Biochemist: The site on this target, an Ecp2 effector protein domain-containing protein from Sordariales, mixes hydrophobic side chains with acidic and basic ones, mostly along a helix. How does a 65-residue minibinder cover the greasy parts while accommodating the charges beside them?

The target sequence is: MQLKLAQALLALPLLTGAAPAPIIESTNLPTNDTLIEARQFAGPPCNVNSRNRDLWVEYGKSRWRTVFSASGIDPGTYCQFWKDGTNIQCGWDAGVDGGWWRVDASFDRGPLGDALYWRQLERSRENWRKAYGCTTG

The starting binder is: MEVLERANAKFIGEFKNTDYYSLDFEDGSYVVVALAGDDIYASVNGEEYNKSKITEAELEAILSR

In silico complex, binder last:
């Protein structure tokens, strides 16, 4: 137990909170493994999460919303990992009470377009974690 | 499904009673699979060339690389 943990404890509300993001809610994301093994992480003190939130139809395509959060790094770094789909909009959305980080992207309608969204989501989560050495929470 | 298990396809999600899998190959190509009840759909490298459901034998052929 060292000053860096105390600074991280002090920094939890503020270092990442200097961004406009709601940062604290890593436990809001659906992960089965995080609850059991959190204290076994050996990586740097950062945690990243993303999950599907919404689906609607827009201009004849399926538009999928993914929400995301991070601690220890800027959540906006997630956006670089969204390459698939069209009309990708990624960033902080202040239009809802409290706001959230989200990425919206369009895919063809039907089971194959859906599968491509789910693949993009899974790959983006993996690439985010690997690029920064973070855990998922 | 045994075909997906033998190929080591990765479960990547579930939505509205449909299960989604993917299998990535070392050359950068990939297959995505949607299982909607008994209906099987698959795409190679994001191509929707099989918009109709396929058979299990067709899926095995697609996954065998």
């Amino acid at each position: 137990m060292q000053l860096k943990l105390a600074q991280a404890l002090l920094a939890l509300p503020l270092l990442t909170g200097a961004a406009p993001a709601p940062i604290i809610e890593s436990t809001n994301l659906p992960t089965n493994d995080t609850l059991i093994e959190a204290r076994q992480f050996a990586g740097p003190p950062c945690n990243v999460n993303s999950r599907n939130r919404d689906l609607w139809v827009e201009y004849g395509k399926s538009r999928w919303r993914t929400v995301f959060s991070a601690s220890g790094i800027d959540p906006g770094t997630y956006c670089q990992f969204w390459k698939d789909g069209t009309n990708i909009q990624c960033g902080w959305d202040a239009g809802v009470d409290g706001g959230w980080w989200r990425v919206d992207a369009s895919f063809d309608r039907g089971p194959l377009g859906d599968a491509l969204y789910w693949r993009q989501l899974e790959r983006s989560r993996e690439n985010w974690r690997k690029a920064y050495g973070c855990t998922t929470g | 499904m045994e075909v997906l298990e033998r190929a080591n396809a990765k479960f990547i999600g579930e939505f509205k009673n449909t299960d989604y899998y993917s299998l990535d190959f070392e050359d950068g190509s990939y297959v995505v699979v949607a299982l909607a009840g008994d209906d099987i759909y698959a795409s190679v490298n994001g191509e929707e060339y099989n918009k109709s459901k396929i058979t299990e034998a067709e899926l095995e052929a697609i996954l065998s690389r």

Structural biologist: Every structure and outcome here is a computed prediction, with no assay behind it. In the starting model, the binder lays four strands against the site. Its hydrophobic side chains meet target residues including P111, L112, A115, L116 and W118. Binder K10 forms salt bridges with target E122 and E126, and binder D24 with target R119 and R123. Each trial is compared with the parent sequence, meaning the best design so far.

Biochemist: What happens with Y41N+A42K, in the binder's fourth strand?

Structural biologist: The predicted effect is strongly negative. Binder Y41 rests against target P111 and L112, while A42 only grazes L112, and the variant has no reliable docked position. Losing the ring and adding a charge could each be costly, but the pair doesn't separate them.

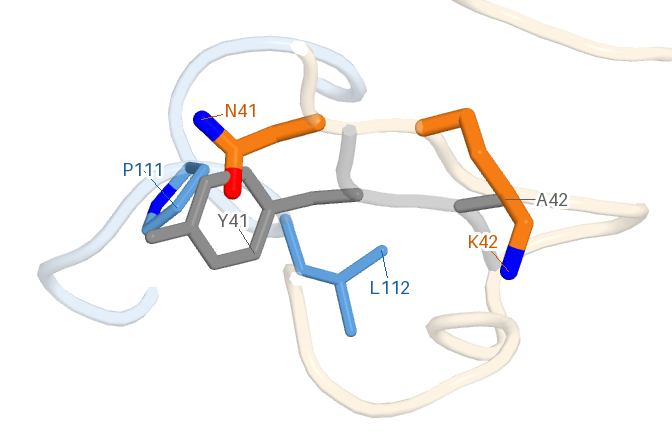
Y41N+A42K beside target P111 and L112, with old side chains in gray, new ones in orange and target residues in blue. Throughout, dashed lines are the polar contacts of just the one model drawn; only those that persist from model to model count as bonds in the text.

Biochemist: And Y20N, in the second strand?

Structural biologist: Predicted affinity falls. Binder Y20 hydrogen bonds to target D114 and lies against D114, A115 and W118. With asparagine, the binder's placement becomes uncertain. Asparagine can form hydrogen bonds too, but it probably lacks the reach and surface to stand in for the ring.

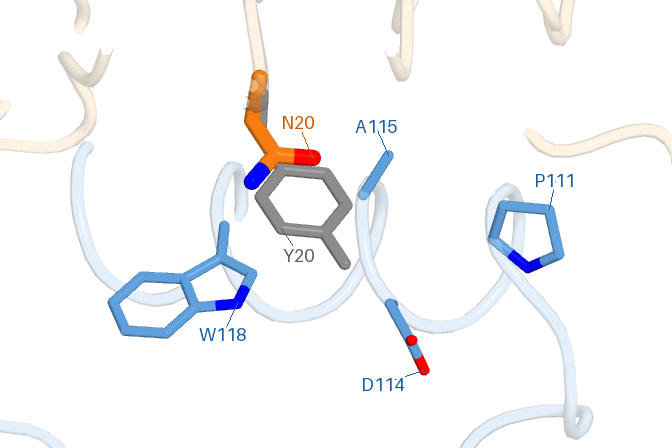
Y20N, overlaid on the parent's pose, with target P111, D114, A115 and W118.

Biochemist: V32I adds one carbon in the third strand. What does that do?

Structural biologist: It is predicted to impair binding severely. Binder V32 sits against target A115, L116 and R119, and no convincing complex emerges with isoleucine. Both are hydrophobic and beta-branched, so I infer that the space is too tight for the larger one.

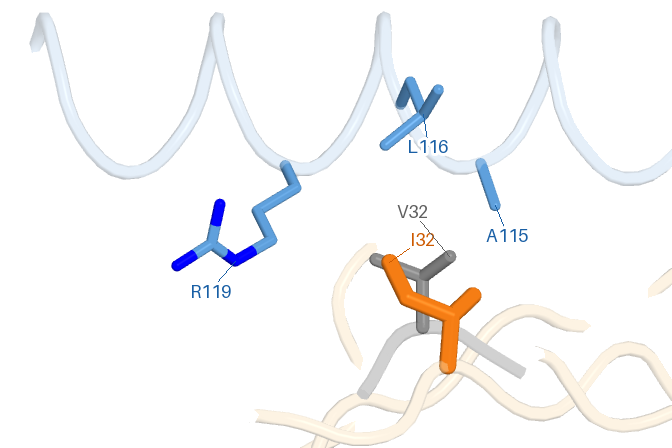
V32I with target A115, L116 and R119.

Biochemist: How about E14Q+Y30Q, in the first and third strands?

Structural biologist: Predicted affinity falls sharply. Binder E14 only brushes target W118, whereas Y30 lies against target R119. The variant cannot be placed with confidence. An aromatic ring makes a good partner for arginine, so I suspect its loss, although E14Q may contribute.

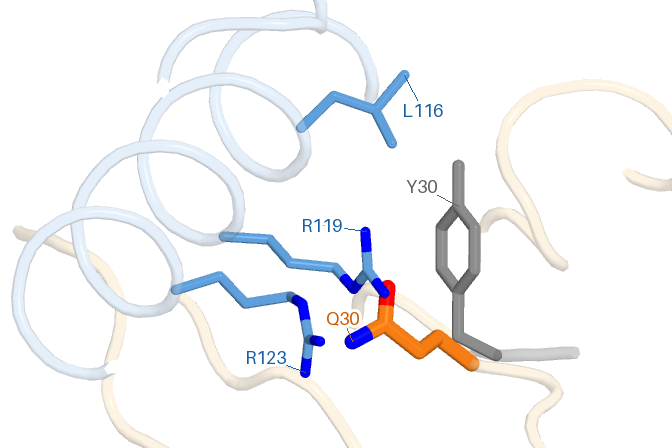
Y30Q, overlaid on the parent's pose, with target L116, R119 and R123.

Biochemist: What about K53P, in a loop?

Structural biologist: It is predicted to be harmless, with no clear gain. Neither lysine nor proline keeps a steady contact with the target there, which may explain the tolerance. The starting binder remains the parent sequence.

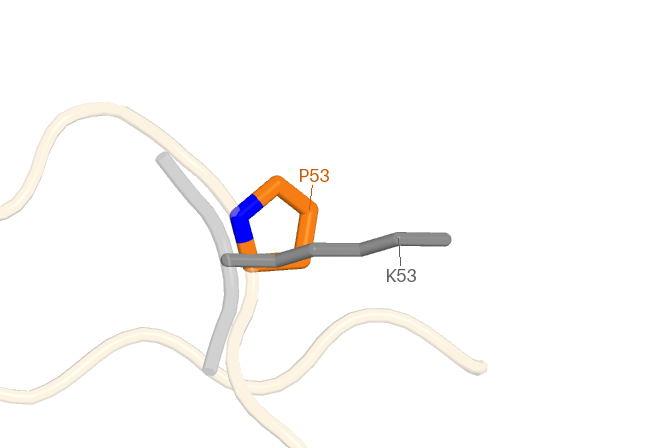
K53P, with no target residue near enough to be drawn.

Biochemist: And D19T, in the second strand?

Structural biologist: That is predicted to improve binding, and it enters the parent sequence. Neither residue touches the target consistently, so contacts don't explain the gain. Threonine generally suits a strand better than aspartate and might steady the neighbouring binder Y20, but that is conjecture.

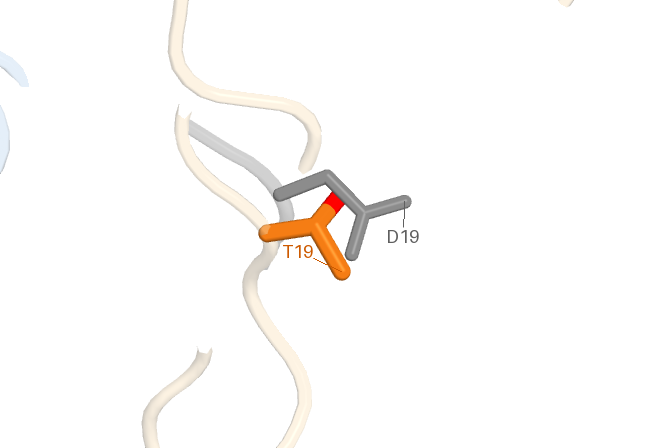
D19T, with no target residue close enough to show.

Biochemist: Further along that strand, what does D24A do?

Structural biologist: It is predicted to be very harmful. Binder D24 forms salt bridges with target R119 and R123, and with alanine the model finds no dependable binding arrangement. A methyl group offers nothing to those positive charges, which suggests that the carboxylate is an anchor.

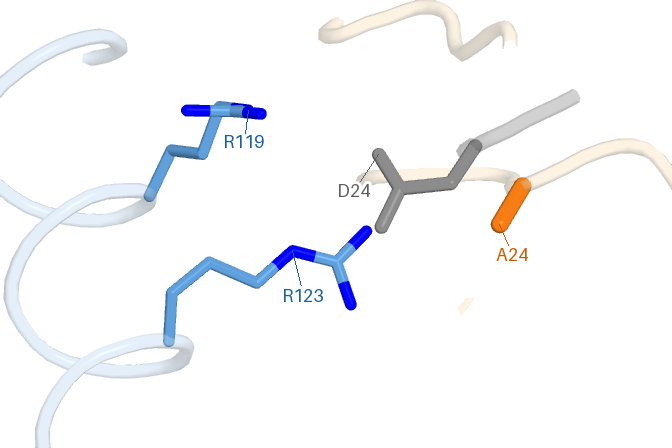
D24A with target R119 and R123.

Biochemist: How does E14D+Y30V fare?

Structural biologist: The predicted effect is large and negative. Binder position 14, at the fringe of target W118, keeps its charge, while position 30 gives up the ring that meets target R119. The docking becomes uncertain. Valine may be too short to replace that ring, though again two substitutions are entangled.

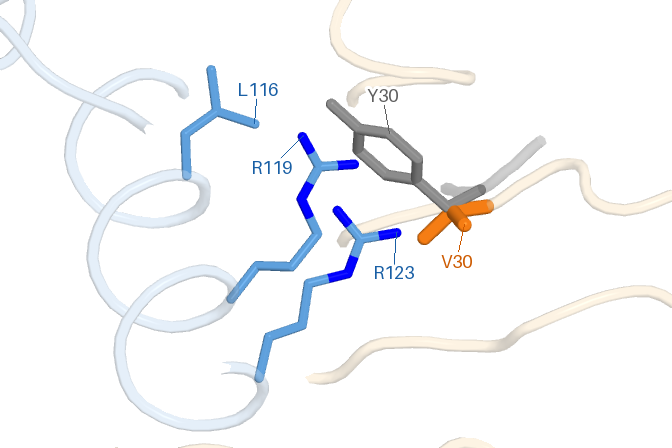
Y30V with target L116, R119 and R123.

Biochemist: What about Y30F alone?

Structural biologist: Predicted affinity rises, so Y30F joins D19T in the parent sequence. Where tyrosine contacts target R119, phenylalanine contacts both R119 and L116. Removing the hydroxyl seems to preserve a flat face for the arginine while making a better neighbour for the leucine.

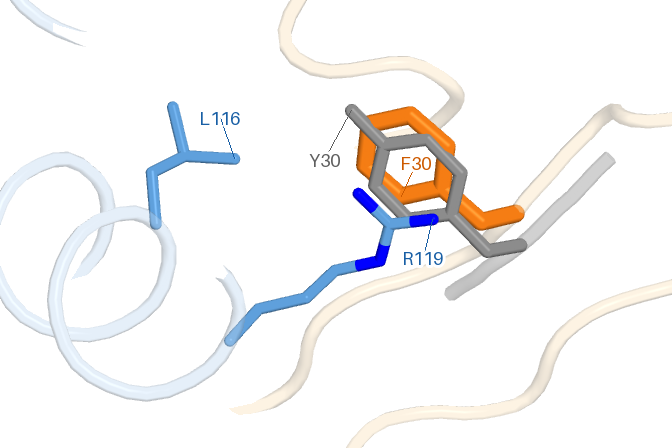
Y30F with target L116 and R119.

Biochemist: S22D puts an acid in the second strand. What follows?

Structural biologist: It is predicted to diminish binding. Binder S22 touches target R119, and aspartate keeps that contact and adds a salt bridge to it, so the contacts alone don't account for the loss. Perhaps stripping water from a carboxylate near binder D24 costs more than the bridge returns, or aspartate suits the strand poorly. An extra salt bridge need not be a net gain.

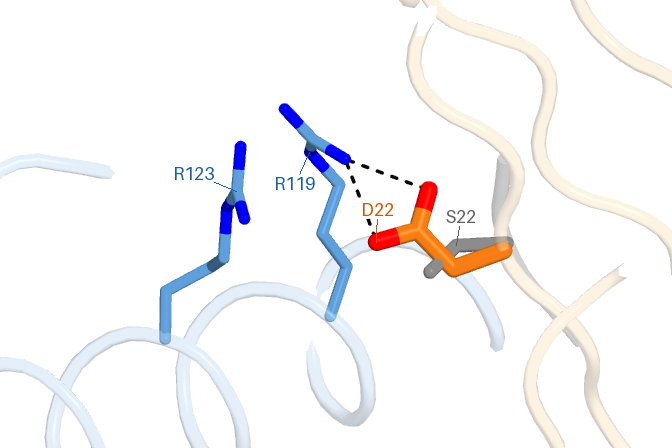
S22D with target R119 and R123.

Biochemist: And F30I?

Structural biologist: Predicted affinity falls steeply. The binder's ring covers target L116 and R119, while isoleucine leaves the complex poorly defined. This trial changes only position 30, and it suggests that hydrophobicity is insufficient there without the ring's flat shape and reach.

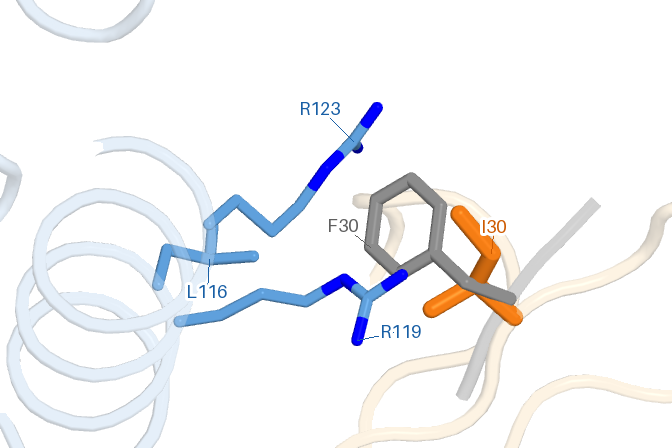
F30I with target L116, R119 and R123.

Biochemist: What is the outcome for V32E?

Structural biologist: It is predicted to impair binding greatly. Valine's contacts with target A115, L116 and R119 give way to an unreliable placement. Although an arginine is nearby, glutamate would probably push a charge against alanine and leucine. It is also larger than valine, as isoleucine is, so crowding could explain both results.

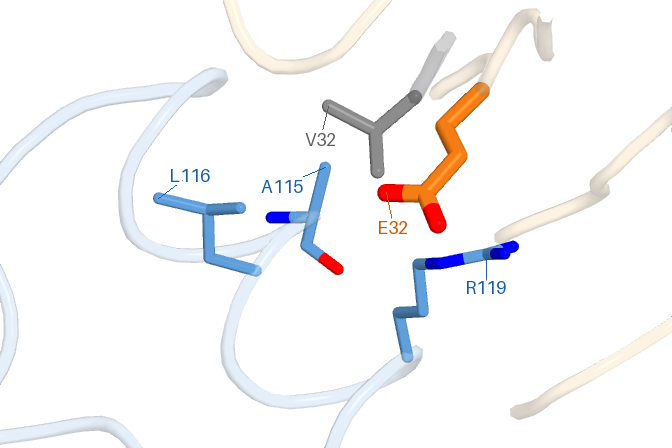
V32E with target A115, L116 and R119.

Biochemist: How about the loop substitution N8G?

Structural biologist: The predicted effect is neutral, and the parent sequence stays as it is. Binder position 8 has no lasting contact with the target before or after, and the loop apparently tolerates glycine's flexibility.

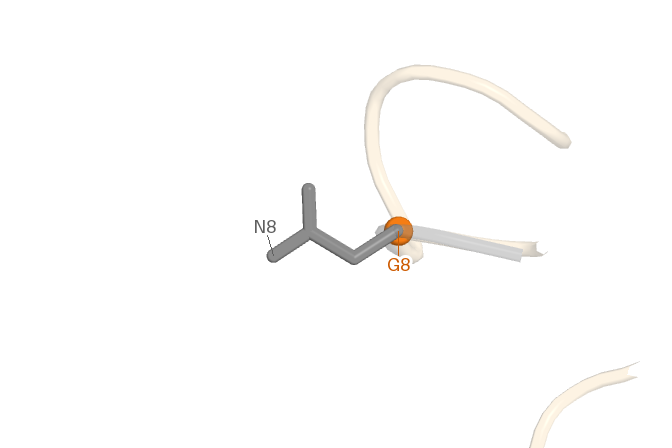
N8G, with no target residue in drawing range.

Biochemist: And K51I, also in a loop?

Structural biologist: That is predicted to be highly harmful. Binder K51 makes no steady target contact in this parent, yet the variant has no trustworthy docked position, so the contacts leave this unexplained. Replacing a flexible, charged side chain with a branched hydrophobic one might alter the loop.

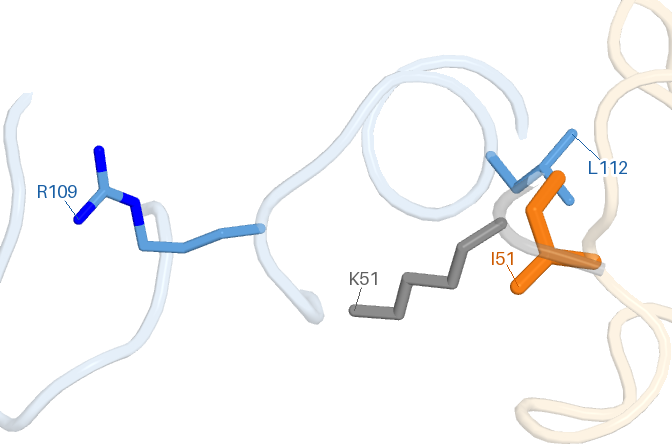
K51I, overlaid on the parent's pose, with target R109 and L112.

Biochemist: What does F30E do in the third strand?

Structural biologist: The predicted effect is strongly negative. Binder F30 lies against target L116 and R119, and with glutamate the model cannot settle on a complex. An acid could in principle pair with arginine, but it would cover leucine poorly. Only tyrosine and phenylalanine fare well among the residues tried here, pointing to a need for an aromatic ring.

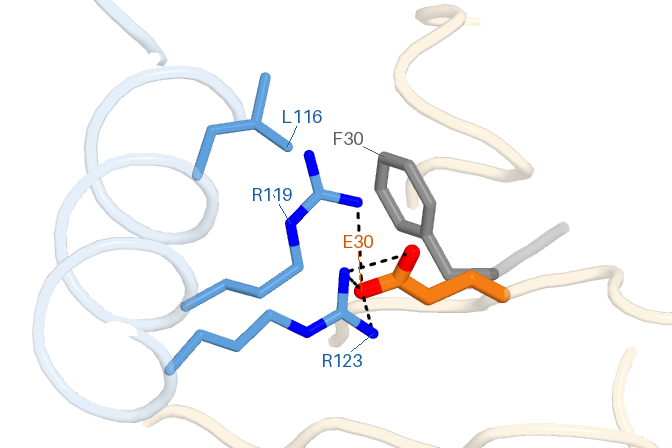
F30E with target L116, R119 and R123.

Biochemist: What about K16R+Y49P, both in loops?

Structural biologist: The pair is predicted to boost binding, and both pass into the parent sequence. Binder position 16 has no steady target contact with either side chain. Y49 touches target D108 and L116, while P49 retains only D108, so added contact at these positions isn't the explanation. Proline may hold the loop in a useful shape, but neither substitution can be credited alone.

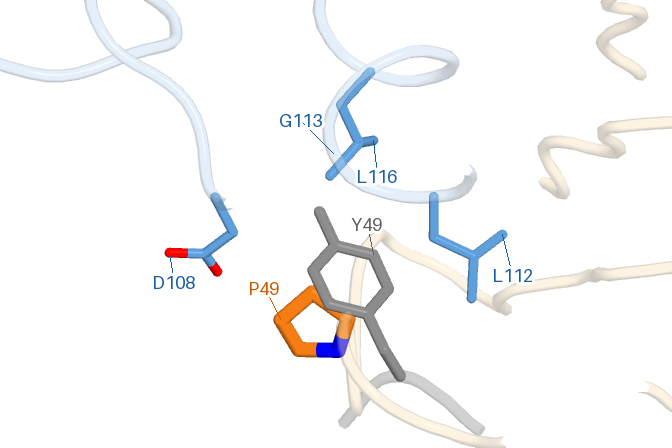
Y49P with target D108, L112, G113 and L116.

Biochemist: And P49F at that same loop position?

Structural biologist: Predicted affinity falls a long way. Binder P49 rests against target D108, whereas phenylalanine keeps no consistent contact. Tyrosine does reach the target from here in an earlier parent, so ring size alone is an unlikely cause. The loop may benefit from proline's restraint, which phenylalanine removes without supplying tyrosine's contacts.

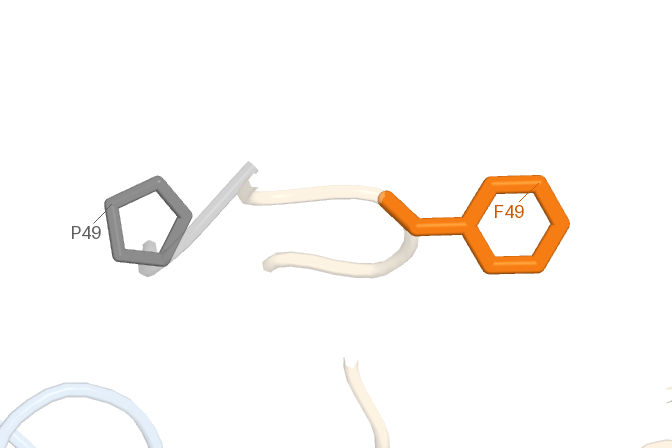
P49F, with the parent binder overlaid on the variant's pose and no target residue near enough to be drawn.

Biochemist: How does F15Y+Y41L fare, in the first and fourth strands?

Structural biologist: It is predicted to diminish binding. Binder F15 contacts target L55, W64 and W118, and tyrosine keeps L55 and W64 but loses W118. L41 still meets target P111 and L112, as Y41 does. Elsewhere, binder Y20 regains its hydrogen bond to target D114, without offsetting the loss. A hydroxyl may sit badly in the hydrophobic patch, or leucine may cover less than the ring, and this trial can't distinguish the two.

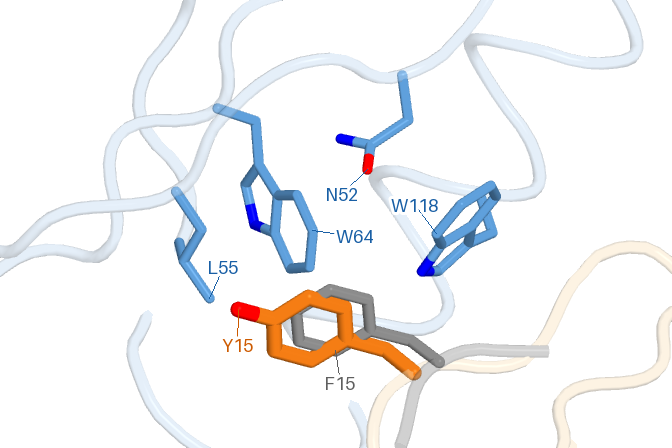
F15Y with target N52, L55, W64 and W118.

Biochemist: Which design comes out best overall?

Structural biologist: The one carrying K16R+D19T+Y30F+Y49P, which is predicted to bind far better than the starting binder and has a confidently modelled interface.

Its sequence is: MEVLERANAKFIGEFRNTTYYSLDFEDGSFVVVALAGDDIYASVNGEEPNKSKITEAELEAILSR

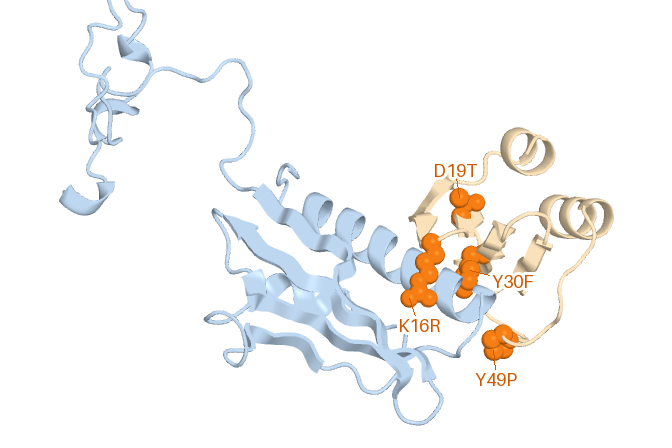
The whole final complex, with the target in pale blue, the binder in pale orange and the side chains that differ from the start as orange spheres.

Biochemist: So what does this target want from a binder?

Structural biologist: The predictions favor a closely fitted hydrophobic sheet with charged partners alongside. Around target L116 and R119, they favor an aromatic ring at binder position 30, preferably phenylalanine, and a compact valine at 32. Aspartate at 24 pairs with target R119 and R123, while serine does better than aspartate at 22. Tyrosine at 20 covers target D114, A115 and W118.

The best design also keeps binder F15 against target L55, W64 and W118, and binder Y41 against target P111 and L112, though the evidence for each comes from paired substitutions. Binder K10 bridges to target E122 and E126, and binder I12, A34 and S43 add packing, but no trial varies them.

Around that core, the predictions favor binder T19, R16 together with P49, and keeping K51, which touches target L112 in the final model. They argue against larger or charged residues at 32, nonaromatic ones at 30, removing the acid at 24 or adding one at 22, shortening Y20 to asparagine, and placing phenylalanine at 49 or isoleucine at 51.